# Fitting a nanobody to a helix and a strand edge on YejG

A helix lying beside an exposed strand poses two chemical problems at once. The strand's backbone offers hydrogen bonds that demand precise geometry, while the helix presents a mix of aromatic, polar and charged side chains. This is the surface that a 122-residue nanobody faces on YejG, an uncharacterized protein from Escherichia coli O6:H1. Every structure and binding outcome here comes from computation, not measurement.

The target sequence: MTSLQLSIVHRLPQNYRWSAGFAGSKVEPIPQNGPCGDNSLVALKLLSPDGDNAWSVMYKLSQALSDIEVPCSVLECEGEPCLFVNRQDEFAATCRLKNFGVAIAEPFSNYNPF

The starting nanobody: EVQLVESGGGLVQPGRSLTLSCAASGFTVSRYLMGWYRQAPGKQRELVALIFVDILKYADSVKGRFTISRDNAKNSIYLQMNSLRPEDTALYYCAKNKVRGFNFGGGQDYYWGQGTQVTVSS

A model of the two together, with the target as the first chain:
Amino acid sequence: MTSLQLSIVHRLPQNYRWSAGFAGSKVEPIPQNGPCGDNSLVALKLLSPDGDNAWSVMYKLSQALSDIEVPCSVLECEGEPCLFVNRQDEFAATCRLKNFGVAIAEPFSNYNPF
Amino acid sequence: EVQLVESGGGLVQPGRSLTLSCAASGFTVSRYLMGWYRQAPGKQRELVALIFVDILKYADSVKGRFTISRDNAKNSIYLQMNSLRPEDTALYYCAKNKVRGFNFGGGQDYYWGQGTQVTVSS
């Protein structure tokens, strides 16, 4: 088993965009009443981050996405690594991570609470 | 103020070794992605090695011969270059990512040092 197969990521409900002039390095949240187009960013965090191990896991996830030419960035958010991808790439990124055995937790689903 | 000062370059014969050093000030090296890039005349600057936390990455052309390392007490990174070849001749640059993080597939925004010349020749 690779460490990726034991990983669970959480898609954050907040959408982001690159801060003007800081593409790749700084994000800002999209206001609730603001437009959310294909150029917005989806944010993924580890469900149970473990310090420096969390950065190593995020590196492996980002490498897996880069291998299929999905641009991504991992940036520190409140002391933890957060993986950002373009919304237009969300489906491809999700499929790729699932193929590596990564589970993706849905943040706002009420249809299957258990 | 971020400063990166490379040293340790020189003229060496093929098959020999060199150690490059990059002394950093204005930030803590262990918190950021750091690396070595090189640029041969007439060519684009290319990645040699990266270090971030416990992550190490090397260009295929140097794998097995070069080792990047970090000394937190001296706030420095190093590049141990063994089995040097004429193709390794280049200006070697220390790099610091401007933010705590990394990206793939996009432009990375680095602070750069001035570079140190490595020349491998008979």

Numbering runs sequentially along each chain and follows no antibody scheme. The target's helix carries Asp52, Trp55, Tyr59 and Ser62, its strand runs from Ser73 to Glu76, and a nearby loop holds Gly24 and Ser25.

At the start, the nanobody's CDR2 loop rests on the helix through Phe52, Val53 and Ile55. In CDR3, Arg100, Phe102 and Phe104 form backbone hydrogen bonds with the target's Glu76, Val74 and Cys72, respectively. Each mutant is built on the best design so far, called the parent sequence.

## R31D, V53E and V99G

Predicted binding to YejG under R31D, V53E and V99G is severely impaired. In the parent sequence, Arg31 of CDR1 grazes the target's Glu76, while Val53 and Val99 rest on the target's Asp52 and Ser25. The mutant cannot be placed reliably, so there are no new contacts to read. Adding acids near an acidic patch may cause repulsion, and glycine may loosen CDR3, but these effects cannot be separated.

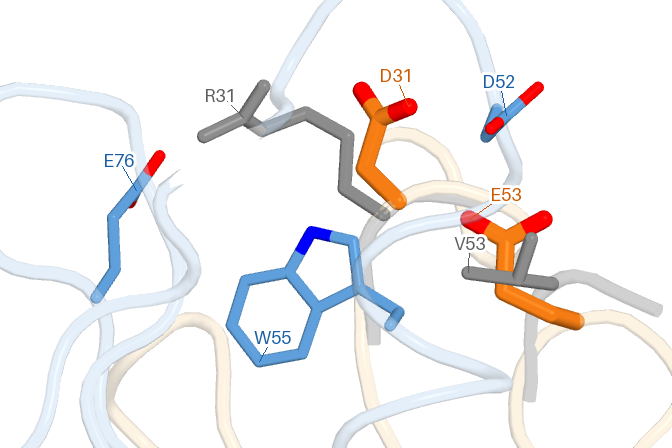
V53E and R31D near the target's Asp52, Trp55 and Glu76, with old side chains in gray, new ones in orange and target residues in blue. Each close-up shows one of several predicted models, with close polar atoms joined by dashes; the text goes by what most predictions agree on, which may be fewer bonds.

## N103S and F104W

Bearing N103S and F104W in CDR3, the nanobody is predicted to bind more strongly. Ser103 keeps asparagine's hydrogen bond to the backbone of the target's Gly24 and adds one to Ser73. Trp104 retains the backbone bond to the target's Cys72 and the packing on Tyr59, Ser62, Gln63 and Ser66. It also packs against Cys72 and hydrogen-bonds to Ser62.

Tryptophan has a ring NH that phenylalanine lacks, which plausibly suits this serine-lined surface, though either mutation could supply the gain. Both enter the parent sequence.

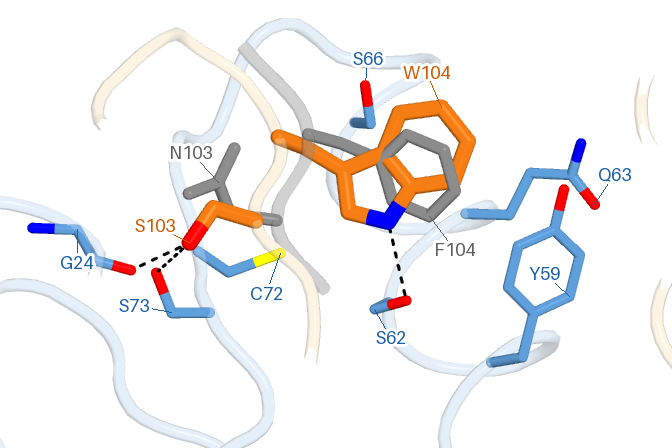
F104W and N103S among the target's Gly24, Tyr59, Ser62, Gln63, Ser66, Cys72 and Ser73.

## V53E, S103P and W104F

Against the parent sequence, the mutant with V53E, S103P and W104F is predicted to be far worse. The nanobody shifts, and its residue 53 moves from the target's Asp52 to Tyr59. Pro103 touches the target's Ser25 but loses serine's hydrogen bonds, while Phe104 leaves the helix for the target's Gly24 and Pro71. Proline restricts the backbone and cannot donate a hydrogen bond, so it may be pulling CDR3 out of register.

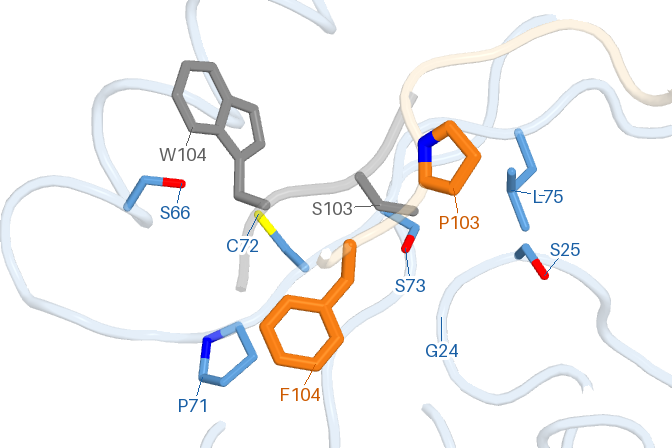
W104F and S103P with target residues including Gly24, Ser25, Pro71, Cys72 and Ser73.

## V53I, S103P and W104F

The computed effect of V53I, S103P and W104F is unfavorable for binding. Ile53 stays on the target's Asp52 and also reaches Trp55. However, Pro103 again lacks serine's hydrogen bonds, and Phe104 again abandons the helix, trading its backbone bond with the target's Cys72 for bonds to Gly24 and Ser73. This mutant differs from the previous one only at position 53, so its milder loss suggests that isoleucine is better tolerated there than glutamate.

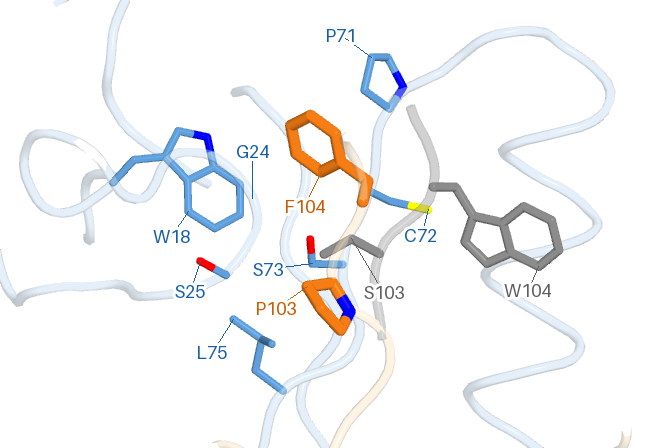
W104F and S103P with target residues including Trp18, Gly24, Ser25, Pro71 and Cys72.

## V99E, S103V and W104F

Owing to V99E, S103V and W104F, the modelled complex weakens sharply. Val99 leaned on the target's Ser25, whereas Glu99 finds no lasting partner. Val103 touches the target's Gly24 but has no hydroxyl for hydrogen bonding, and Phe104 stays on the helix without bonding to Ser62. The nanobody's Arg31 and Arg100 also lose their salt bridges to the target's Glu76. The cost probably reflects several of these polar losses together.

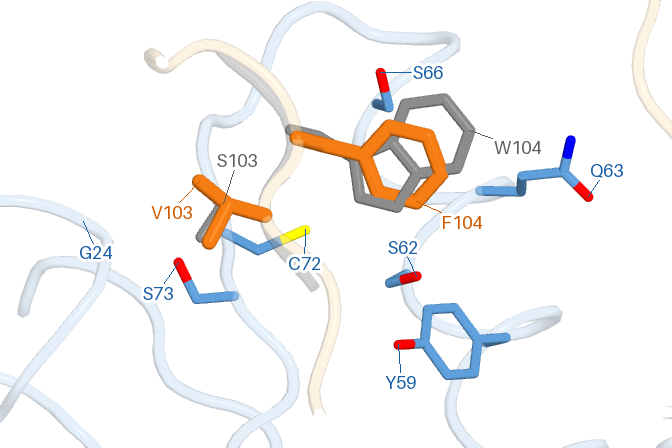
W104F and S103V with target residues including Gly24, Ser62, Cys72 and Ser73.

## I55M and R100Y

Under I55M and R100Y, predicted binding is greatly impaired. Met55 keeps isoleucine's contact with the target's Tyr59 and adds Ser56. Tyr100 still lies against the target's Trp55, but arginine's salt bridge and backbone hydrogen bond to Glu76 are gone. Removing a positive charge beside an acid seems the likelier cause, although methionine is not tested alone.

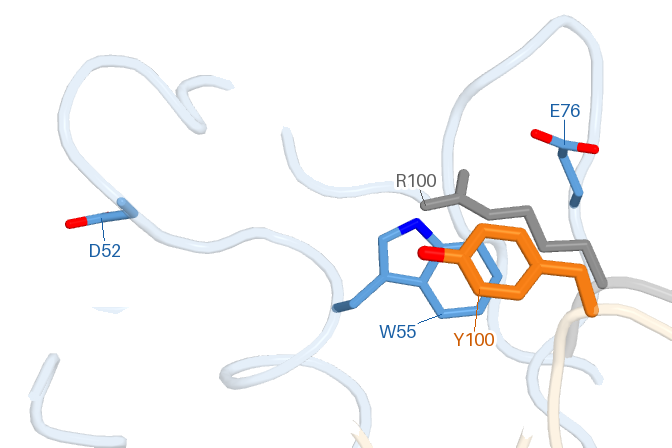
R100Y beside the target's Asp52, Trp55 and Glu76.

## F102W

With F102W, the nanobody is expected to bind less strongly. Trp102 keeps phenylalanine's contacts with the target's Trp55, Tyr59 and Val74, reaches Met58 and hydrogen-bonds to Ser62. Nearby, however, the target's Glu76 loses its backbone bond to the nanobody's Arg100 and its salt bridge to Arg31. The larger ring may win local contacts by displacing its neighbors.

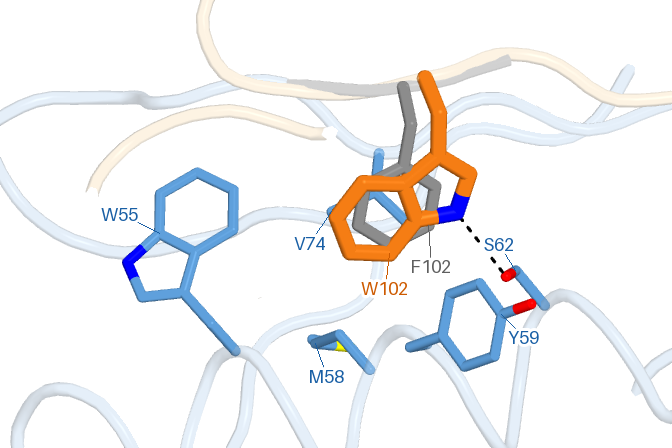
F102W among the target's Trp55, Met58, Tyr59, Ser62 and Val74.

## G107N

Compared with the parent sequence, G107N is predicted to be about equivalent. Gly107 in CDR3 only brushes the target loop from Ala23 to Ser25, and asparagine just skims Ala23. Some contacts elsewhere drop away without evident cost. The position appears peripheral, and the parent sequence keeps glycine.

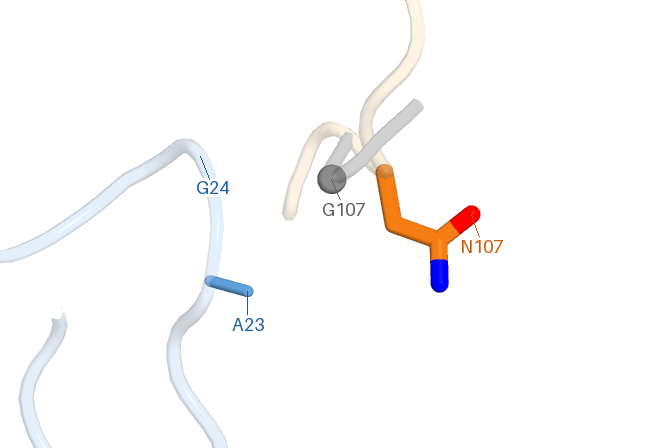
G107N near the target's Ala23 and Gly24.

## V53S, K57R and F102I

Together, V53S, K57R and F102I have a favorable effect on predicted binding. Ile102 gives up the target's Trp55 but keeps Tyr59 and Val74, including the backbone bond. Residue 53, now serine, moves from the target's Asp52 to Ser56 and Tyr59. Lys57 had only glanced off the target's Tyr59, and Arg57 has no consistent partner.

CDR2 also rearranges: its Phe52 moves from the target's Trp55 to Tyr59 and Gln63, and its Asp54 gains a salt bridge to the target's Lys60. Smaller side chains may permit a better fit along the helix, offsetting the loss of Arg100's backbone bond to the target's Glu76. No single mutation can claim the credit, and all three join the parent sequence.

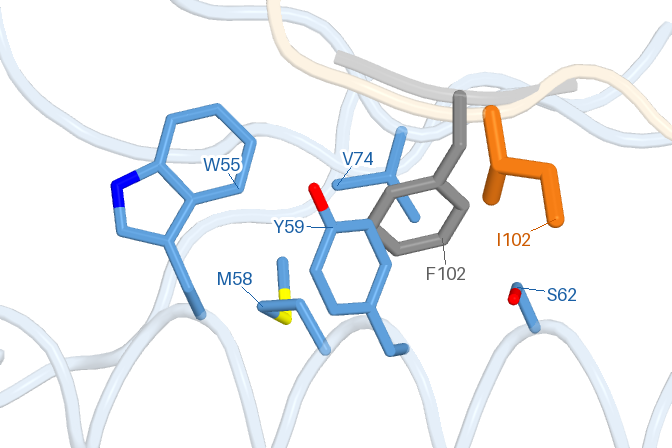
F102I among the target's Trp55, Met58, Tyr59, Ser62 and Val74.

## R100I and I102F

With R100I and I102F, the complex is predicted to weaken. In the current parent sequence, Arg100 forms a salt bridge with the target's Asp52. Ile100 touches the target's Trp55 and Glu76 but cannot pair with a charge. Phe102 adds packing on the target's Trp55 and Met58, while the nanobody's Phe52 and Ser53 let go of Tyr59. The lost salt bridge, the altered CDR2 fit or both could be responsible.

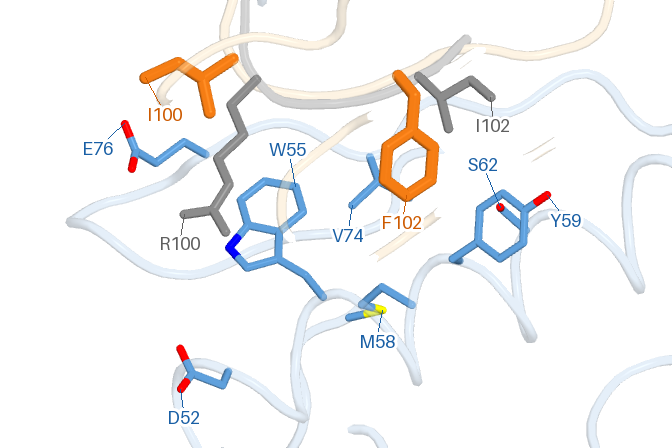
I102F and R100I with target residues including Asp52, Trp55, Tyr59, Val74 and Glu76.

## L56T

Predicted binding under L56T is essentially preserved. Leu56 in CDR2 makes no sustained contact, and threonine only just reaches the target's Gln63. The nanobody's Phe52 and Ile55 lose their packing on that glutamine with little apparent consequence. The parent sequence retains leucine.

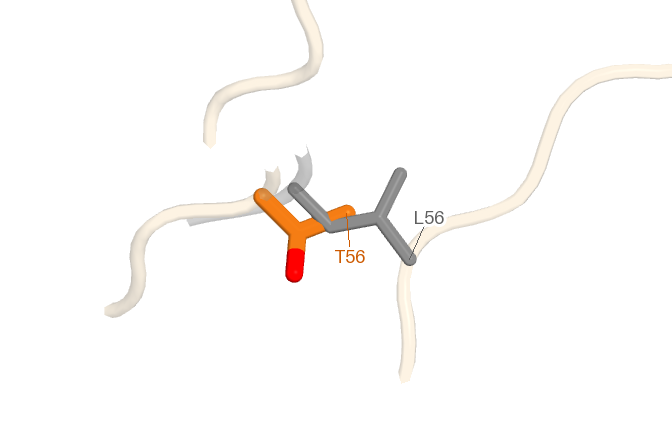
L56T, with no target residue near enough to be drawn.

## Q108N

Carrying Q108N, the nanobody is predicted to bind more strongly. Gln108 in CDR3 has no stable partner, and the shorter asparagine merely grazes the target's Gly24. Some contacts elsewhere disappear, including a hydrogen bond from the nanobody's Asp54 to the target's Ser56. The contacts do not explain the gain, but Q108N is carried forward.

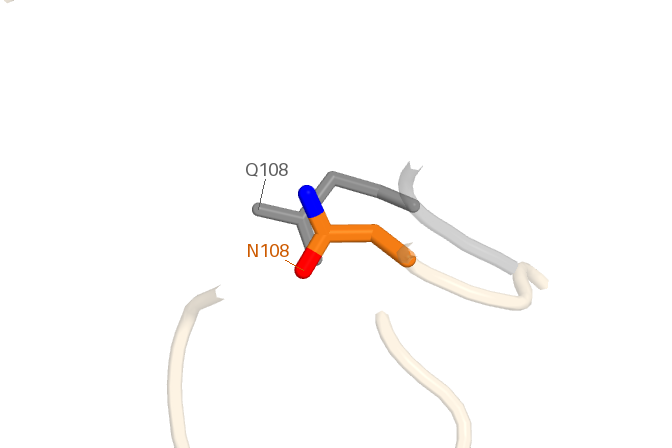
Q108N, with no target residue within drawing distance.

## F52Y

Relative to the parent sequence, F52Y is computed to be far worse. Either ring packs against the target's Tyr59, but the surroundings change. The nanobody's Ser53 leaves Tyr59, its Asp54 loses the salt bridge to Lys60, and its Ser103 loses the bond to Gly24. A new hydrogen bond from Arg57 to the target's Ser66 evidently does not compensate. Accommodating the added hydroxyl may nudge both loops out of place.

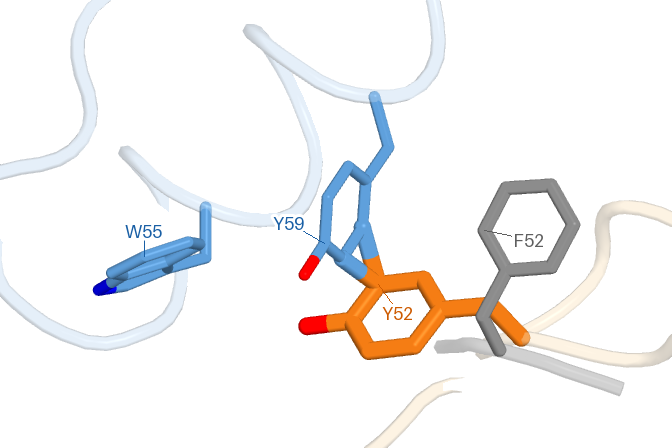
F52Y beside the target's Trp55 and Tyr59.

## R100F

The predicted effect of R100F is strongly unfavorable for binding. Phe100 keeps the contact with the target's Trp55 but forfeits the salt bridge to Asp52. The nanobody's Gly101 and Ile102 also disengage from the target's Tyr59, and its Asp54 parts from Lys60. This lone mutation gives the clearest sign that packing cannot replace arginine's charge here.

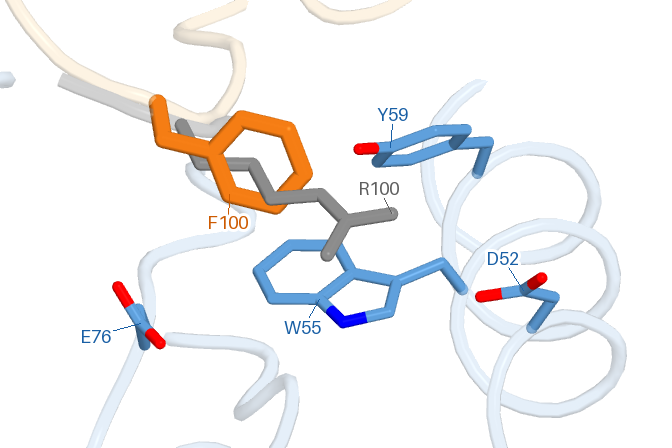
R100F with the target's Asp52, Trp55, Tyr59 and Glu76.

## The resulting design

The best design overall carries V53S, K57R, F102I, N103S, F104W and Q108N. It is predicted to bind far better than the starting nanobody, and its interface is modelled with confidence.

Its sequence: EVQLVESGGGLVQPGRSLTLSCAASGFTVSRYLMGWYRQAPGKQRELVALIFSDILRYADSVKGRFTISRDNAKNSIYLQMNSLRPEDTALYYCAKNKVRGISWGGGNDYYWGQGTQVTVSS

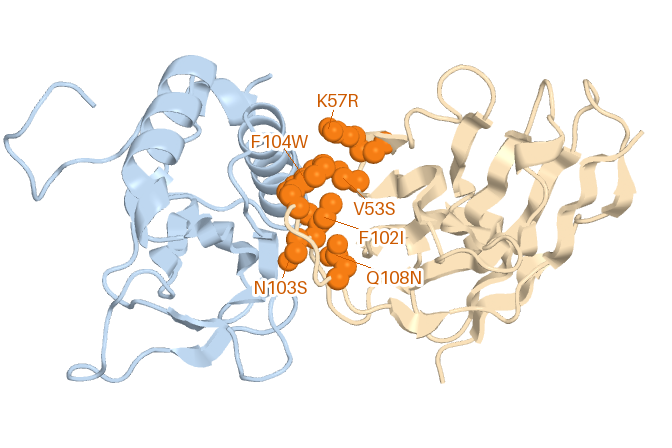
The whole final complex, with YejG in pale blue, the nanobody in pale orange and side chains that differ from the start as orange spheres.

## What YejG asks of a binder

The predictions favor a CDR3 whose backbone pairs with the target's Val74 and Cys72 through positions 102 and 104. They prefer a small hydroxyl at 103, bonding to the target's Gly24 and Ser73, together with tryptophan at 104, which covers the helix and bonds to Ser62. Position 102 suits a moderately sized hydrophobic residue, though isoleucine's advantage appears only alongside other mutations. Position 100 favors arginine, which lies on the target's Trp55 and, like the nanobody's Arg31, pairs with the target's Asp52.

In CDR2, the favored arrangement gathers Phe52, Ser53 and Ile55 around the target's Tyr59, with the acidic Asp54 facing the target's Lys60. At the margins, positions 56 and 107 tolerate the changes tried, and asparagine is preferred at 108 for reasons that remain unclear.

The predictions argue against tyrosine at 52, tryptophan at 102 and uncharged aromatic or aliphatic residues at 100. Proline or valine at 103 and acids at 31, 53 or 99 also look unpromising, although that evidence comes only from combined mutations.